# Side-chain substitutions in a nanobody designed against a Por secretion system sorting domain

The target was the Por secretion system C-terminal sorting domain from *Kaistella antarctica*.

Target sequence: MLSNGSSIKSNLIIYRDGNDFVLKSNSKIITGLEVYDASGRLLIQLKPNQKETRIDASAFVNGTYVLRIDQEGTLVTKKIIK

Starting nanobody (the binder, numbered sequentially along its chain): QVQLVESGGGVVQTGDSLMLSCTVSGHIFSADAMGWFRQTPRKQREFVAAITSDGDLKIYGNSVKGRFTVSRDNAKNMVYLRMNSLKPEDTAVYFCAVQTDDDVDYSSPEGYAYWGQGTQVTVSS

Predicted starting complex, target first:
């Protein structure tokens, strides 16, 4: 009973691998990535220009972080929890 | 109403293999990612594995990578966890879960809204 509409499933998958968070894009290149802490402070800013990139979170304290991701002009916000 | 039922748990010896199954009913789940988590009495839920809706990406926690394999059968609404080379530290209650919030990283239980009641796996040394 699946709808086979043109809706794209998740284009961006984020998961933890050891001390890293891995970002994988299904179609578009990740052209920009910013990581903010809970107070809104920018911690990391990258221009990976790849479909897969990693965030080194070894120095992160436990908590929620907000990612602003640019996929070839499409802006996406995601959350990671250490 | 969505229901998840895990099965296949039991008592095994170090080095044994075991396969857990999760049956999902009451919702269409071929569009959702699925996860396996485990919990011991003194610890937070630990991420074990996740699998995307189409099965193309399988993600594993560091402690199980290389030993466990996640798979799914969307025609049967089932998700599986094959556990090889079991160790005493794998002793836990294992839960399957449906990911409903892909704005949260796949390894975090906060992205999963529907959970089974769990199945016990005990690995004797």

All structures and binding effects described here were computed, and none was measured experimentally.

## 1. S30V+A31Q+I59W+D105Y

The first design, S30V+A31Q+I59W+D105Y, had much lower predicted affinity than the incumbent, the best design so far. It could not be placed reliably on the target. Binder Ser30 and Ala31 had made no stable contact, whereas Ile59 lay against target Tyr15. Binder Asp105 had packed against target Ile14, Phe21 and Ile80 and hydrogen-bonded to the backbone of Lys79 and Ile81. Aromatic rings may have crowded either site.

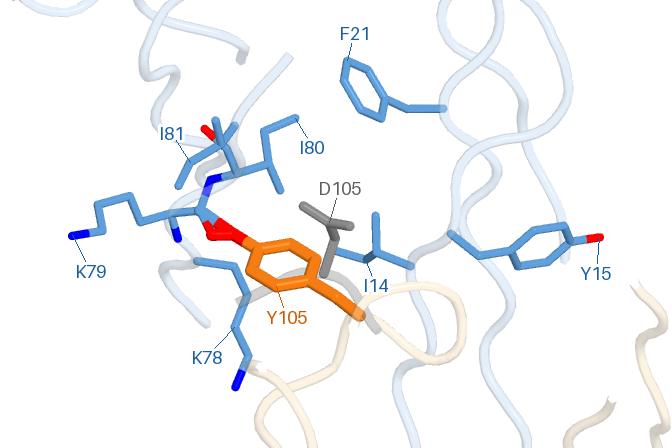
D105Y (old side chain gray, new orange) beside target Ile14, Phe21 and Ile80 (blue). In every panel, a dashed line is a polar contact in that particular model; the text counts only contacts that most of the models share.

## 2. D103E

Predicted affinity fell sharply with D103E, and the binding mode became uncertain. In CDR3, Asp103 had formed a salt bridge with target Lys78 and paired its backbone with that of Lys79. Glutamate retains the charge but adds a methylene, suggesting that the reach of the carboxylate mattered.

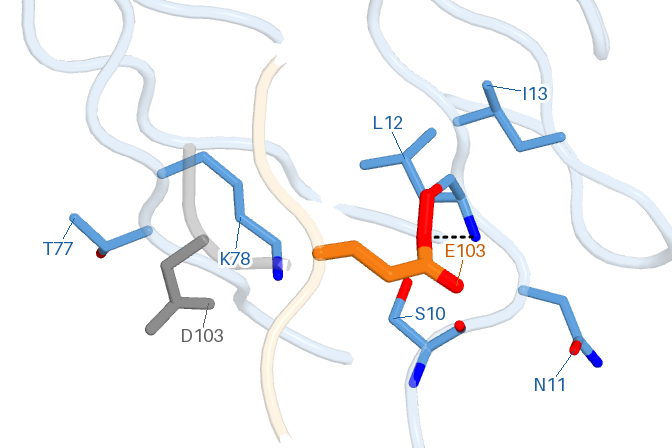
D103E with target Ser10, Thr77 and Lys78.

## 3. A31T

A31T was predicted to impair binding. Unlike alanine, the threonine in CDR1 grazed target Ser6 and Lys9. The binder shifted, and its Asp102 lost a hydrogen bond to target Ser10, a cost the marginal new contacts apparently did not repay.

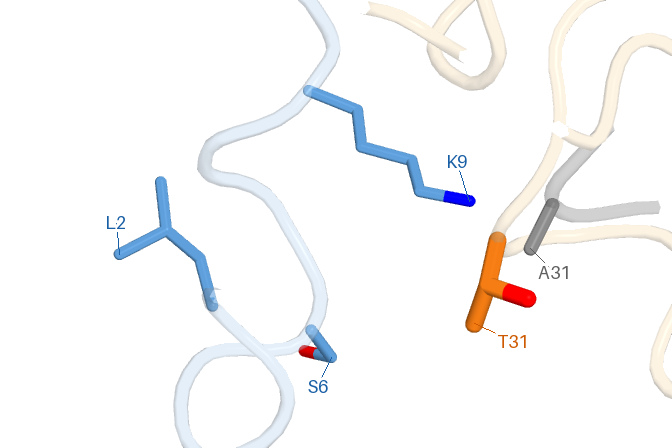
A31T with target Leu2, Ser6 and Lys9.

## 4. S30V+A31L+D105G+S108K

For S30V+A31L+D105G+S108K, predicted affinity was far lower, and no dependable complex emerged. Glycine removed the well-connected Asp105 side chain, while lysine replaced a small serine that had rested on target Ile81, near several target lysines. Lost packing or charge repulsion could have contributed, but neither was isolated.

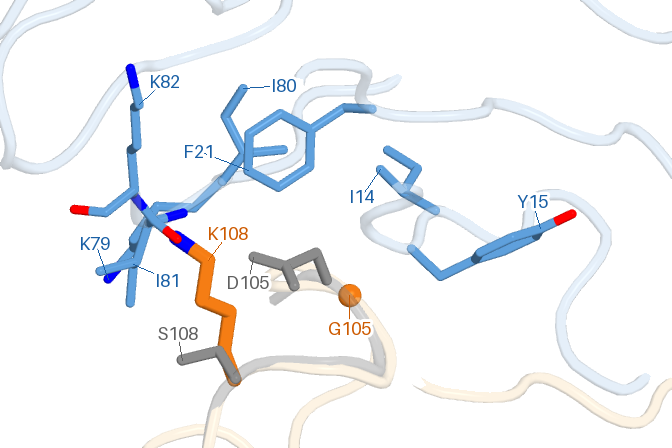
D105G+S108K laid onto the earlier design's pose, with target Ile14, Ile80, Ile81 and Lys82.

## 5. I59T

I59T was predicted to impair binding severely, leaving the binder's position unresolved. Ile59 in CDR2 had packed against target Tyr15. Threonine is also β-branched but is smaller and polar, so it probably offered the ring too little hydrophobic surface.

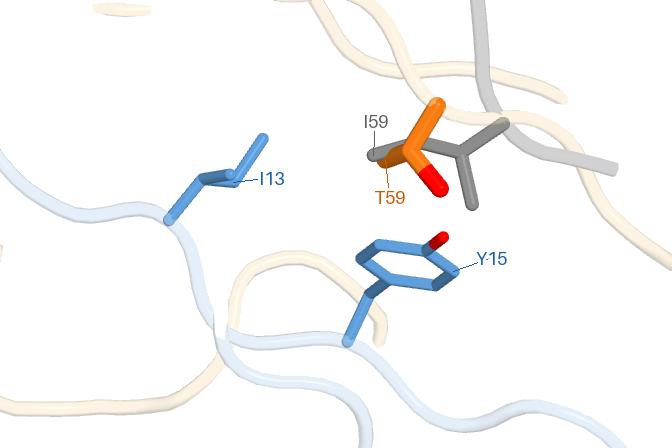
I59T with target Ile13 and Tyr15.

## 6. A31Y+I59V+D103E+D105S

Predicted affinity dropped steeply with A31Y+I59V+D103E+D105S. No reliable arrangement was found, as with D103E alone. The design also shortened the side chains facing target Tyr15 (binder position 59) and Ile14 (position 105), but their separate effects could not be judged.

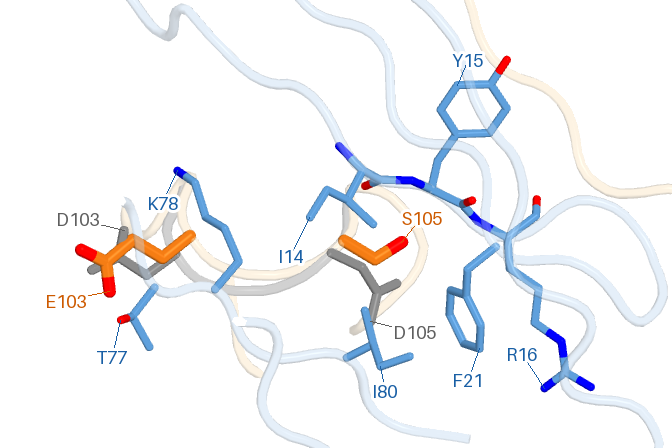
D105S+D103E laid onto the earlier design's pose, with target Ile14, Phe21 and Lys78.

## 7. V104A

With V104A, predicted affinity was much lower and the complex poorly defined. Binder Val104 had only brushed target Lys79 and Ile81, so its contacts did not explain the loss. Its β-branched side chain may have favored an extended backbone between Asp103 and Asp105.

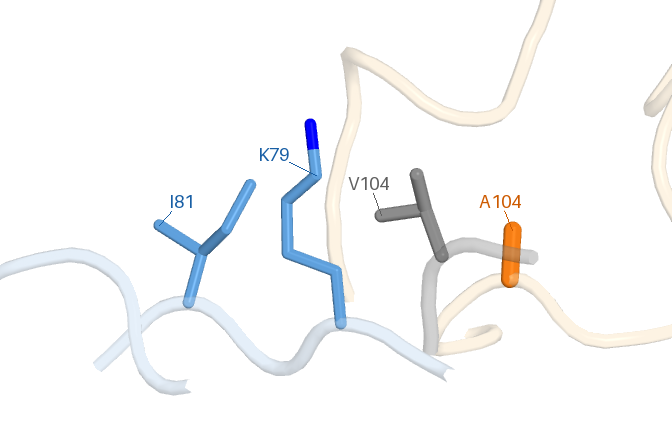
V104A laid onto the earlier design's pose, with target Lys79 and Ile81.

## 8. D102H

D102H caused a large fall in predicted affinity and left the docking uncertain. Binder Asp102 had hydrogen-bonded to target Ser10 and, through its backbone, to Lys78. A bulkier, mostly neutral imidazole may have suited this lysine-flanked site less well than a compact carboxylate.

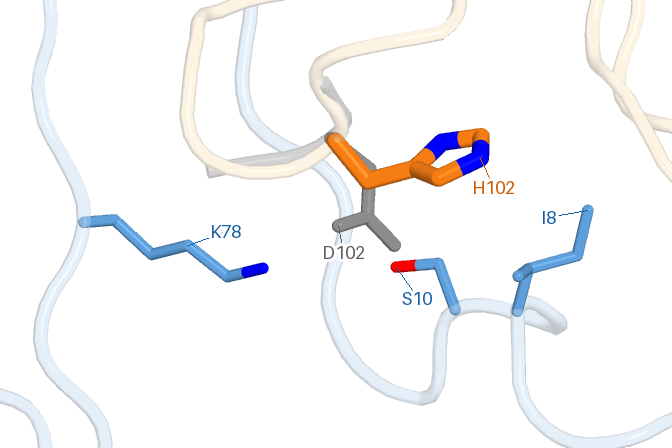
D102H with target Ile8, Ser10 and Lys78.

## 9. I59Y

The substitution I59Y was predicted to impair binding greatly, and gave no trustworthy placement. Although aromatic rings can stack, tyrosine evidently did not reproduce the packing of isoleucine on target Tyr15. Together with I59T, this suggested a need for a medium-sized aliphatic side chain.

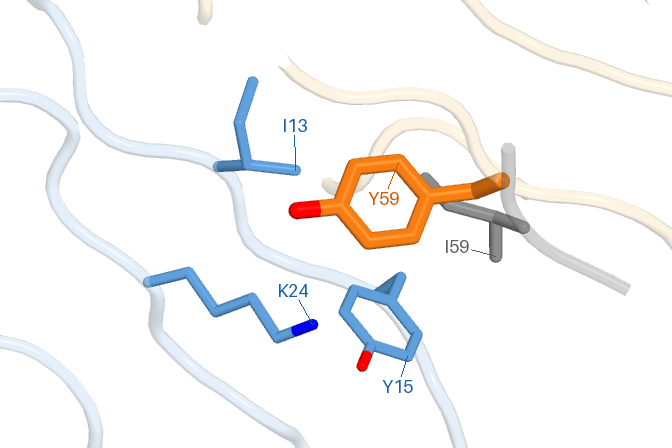
I59Y with target Ile13, Tyr15 and Lys24.

## 10. S30D+S53F+D103N+Y106H

Predicted affinity was far lower for S30D+S53F+D103N+Y106H. Binder Asn103 kept the backbone pairing with target Lys79 but lost the salt bridge to Lys78. His106 preserved the tyrosine's packing on target Ile13 and backbone bond to Ile14, and added a hydrogen bond to that backbone.

The binder shifted, bringing Phe53 against target Leu2 and Asn4 and breaking the bond from Asp102 to target Ser10. The new contacts apparently did not compensate, although no single substitution could be blamed.

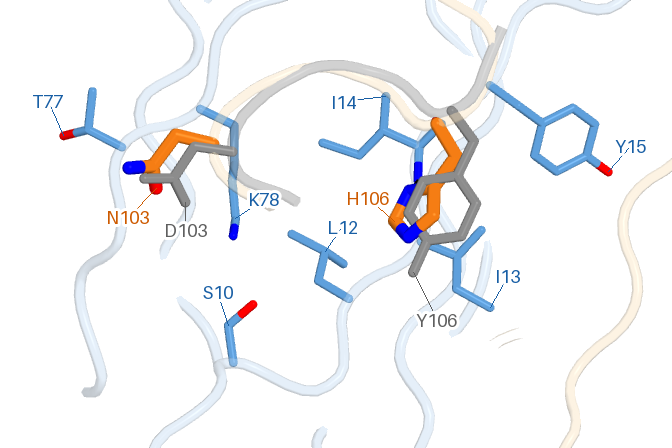
Y106H+D103N with target Ile13, Ile14 and Lys78.

## 11. I28A+S30Y+A31E+D103G

With I28A+S30Y+A31E+D103G, predicted affinity fell substantially and no clear binding mode remained. The original CDR1 residues had lacked persistent target contacts. Glycine at position 103 removed the charge facing target Lys78 and probably loosened the backbone, a plausible but unisolated cause.

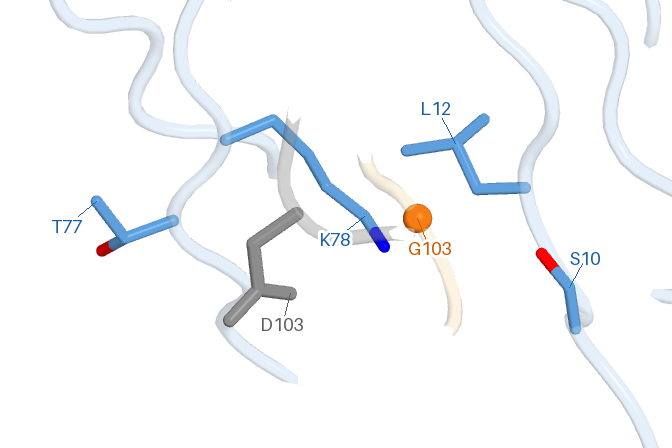
D103G laid onto the earlier design's pose, with target Ser10, Thr77 and Lys78.

## 12. D105N

D105N lowered predicted affinity greatly, and the binder could no longer be positioned with confidence. Asparagine is close to aspartate in size, so it could in principle have packed similarly against target Ile14, Phe21 and Ile80. The result therefore pointed to the carboxylate's charge or hydrogen-bonding pattern.

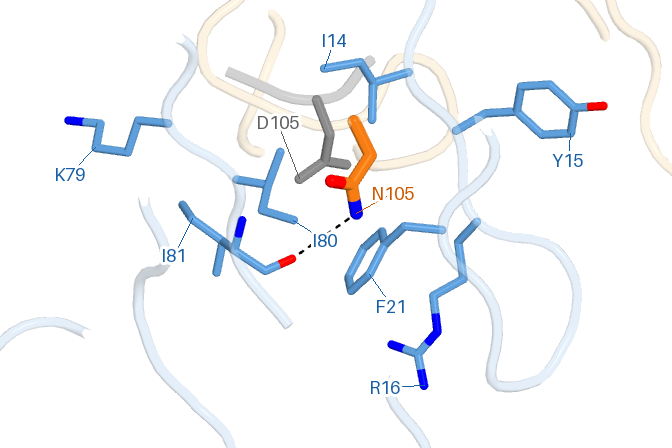
D105N with target Ile14, Arg16, Phe21 and Ile80.

## 13. S107N

Predicted affinity rose with S107N, and this design became the incumbent. Like serine, Asn107 packed against target Arg16 and hydrogen-bonded to its backbone. Binder Asp105 gained a salt bridge with Arg16 while losing contact with Phe21, and Asp102 gained packing on target Ser10. The benefit may thus have been indirect, with the longer amide helping to arrange Arg16 near the carboxylate.

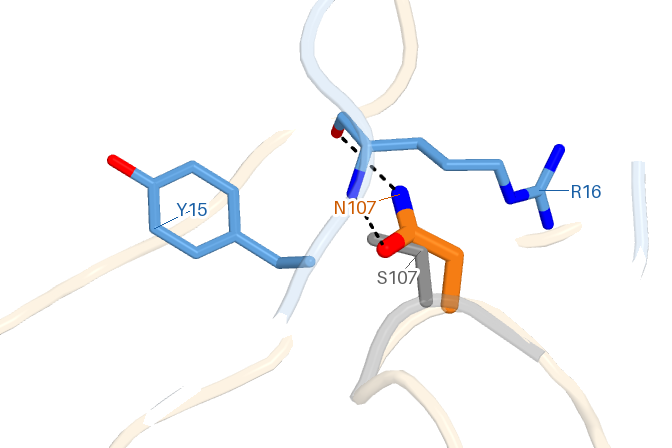
S107N with target Tyr15 and Arg16.

## 14. S53P

S53P was predicted to improve binding and was carried forward with S107N. Neither serine nor proline held a lasting target contact, and binder Asp102 lost its packing on target Ser10. The contacts did not account for the gain, though proline may have stiffened CDR2 in a useful conformation.

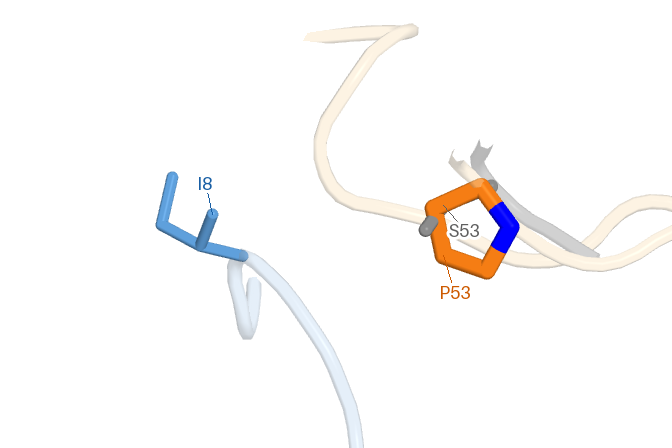
S53P with target Ile8.

## 15. P53R+D54A+D102E+S108L

Predicted affinity was much lower after P53R+D54A+D102E+S108L, with no well-defined complex. The design removed the proline, lengthened the residue whose backbone bonded to target Lys78, and put a bulky leucine where serine had skimmed target Arg16 and Ile81. These effects could not be separated.

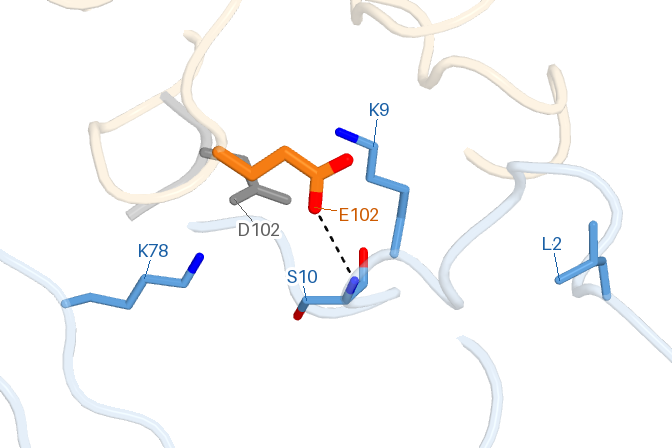
D102E with target Lys9, Ser10 and Lys78.

## 16. P53I

With P53I, predicted affinity fell. Unlike proline, isoleucine packed against target Leu2, and binder Gly26, His27 and Ile28 engaged target Met1. Binder Asp103, however, lost packing on target Lys78. Contacts with the possibly flexible N-terminus seemed a poor exchange for that packing and the proline's rigidity.

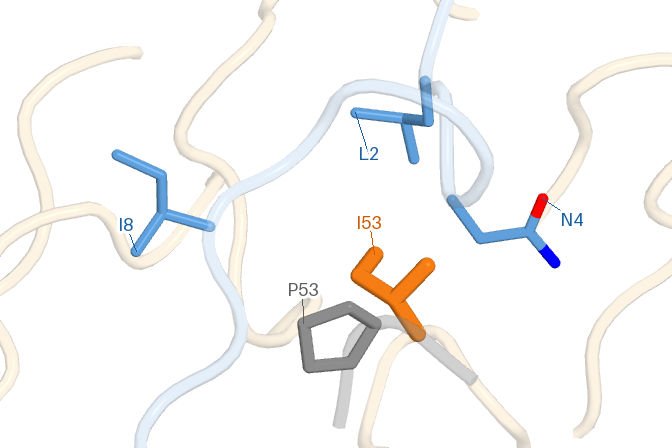
P53I with target Leu2, Asn4 and Ile8.

## 17. I59R+N107H+S108A+E110M

The combination I59R+N107H+S108A+E110M was predicted to impair binding heavily, and its placement was unreliable. It altered the residues facing target Tyr15 (binder Ile59), Arg16 (Asn107) and Ile81 (Ser108 and Glu110). A long, charged arginine conflicted with the apparent aliphatic preference at position 59, but the other substitutions may also have contributed.

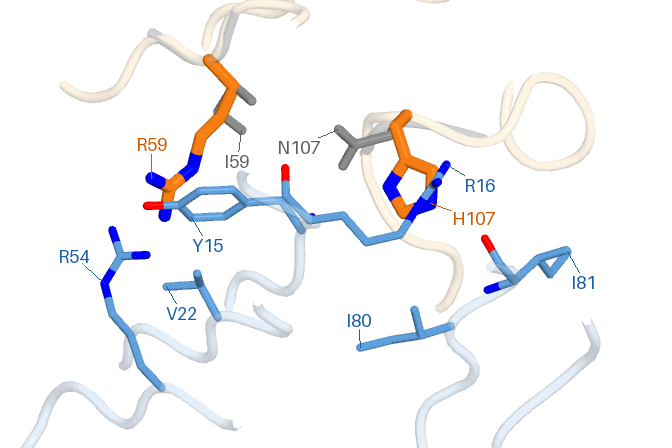
N107H+I59R laid onto the earlier design's pose, with target Tyr15, Arg16 and Ile81.

## 18. I28T+L57F+T100V+V104I

Predicted affinity was higher with I28T+L57F+T100V+V104I, which became the incumbent. Binder Phe57 retained the leucine's packing on target Ile13 and Tyr15 and also reached Lys24, as a broader hydrophobic face might allow. Ile104 remained β-branched and only lightly contacted the target, while positions 28 and 100 had no sustained contact before or after. The gain could not be assigned to any one substitution.

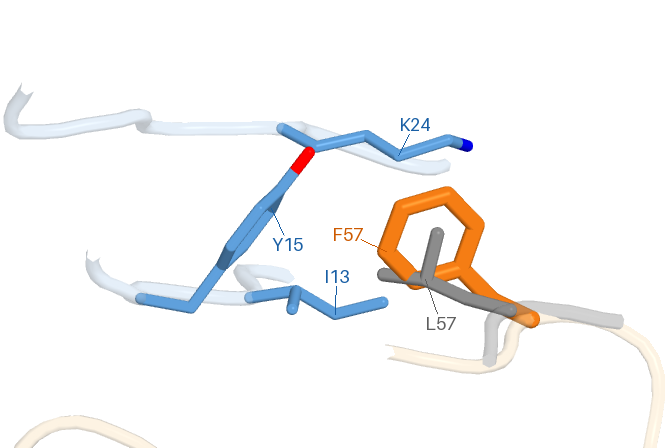
L57F with target Ile13, Tyr15 and Lys24.

## What the predictions favored

The best design carried I28T+S53P+L57F+T100V+V104I+S107N. Its predicted affinity was far higher than that of the starting nanobody, and its interface was modelled with confidence.

Final sequence: QVQLVESGGGVVQTGDSLMLSCTVSGHTFSADAMGWFRQTPRKQREFVAAITPDGDFKIYGNSVKGRFTVSRDNAKNMVYLRMNSLKPEDTAVYFCAVQVDDDIDYNSPEGYAYWGQGTQVTVSS

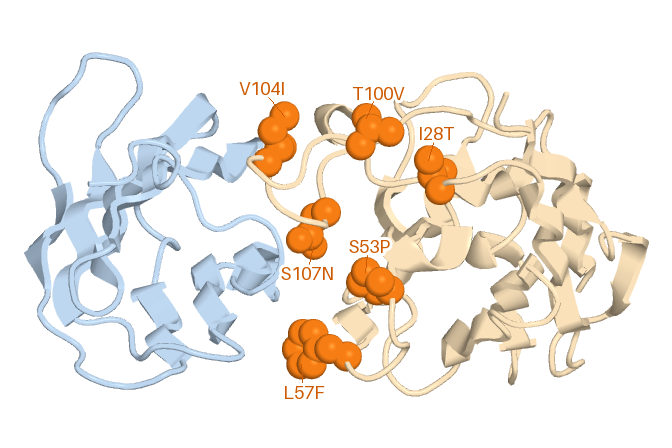
The final complex, with the target pale blue, the binder pale orange and side chains differing from the start as orange spheres.

The predictions favored a CDR3 that hydrogen-bonded along the target's strands, with backbone pairing from Asp103 and Asp105 to target Lys79 and from Tyr106 to target Ile14. Short acidic side chains were preferred at positions 102, 103 and 105, the latter two forming salt bridges with target Lys78 and Arg16. A β-branched hydrophobic residue suited position 104, and asparagine at 107 suited target Arg16. Binder Ser108 and Glu110 lay against target Ile81, and framework Lys65 paired with target Asp17, although none was tested individually.

In CDR2, the predictions favored isoleucine at 59 against target Tyr15 and proline at 53, and accommodated phenylalanine at 57 across target Ile13, Tyr15 and Lys24. They argued against lengthening or neutralizing the CDR3 aspartates, shrinking residue 104, placing polar or aromatic residues at 59, and gaining contacts near the target's N-terminus at the expense of those made by CDR3.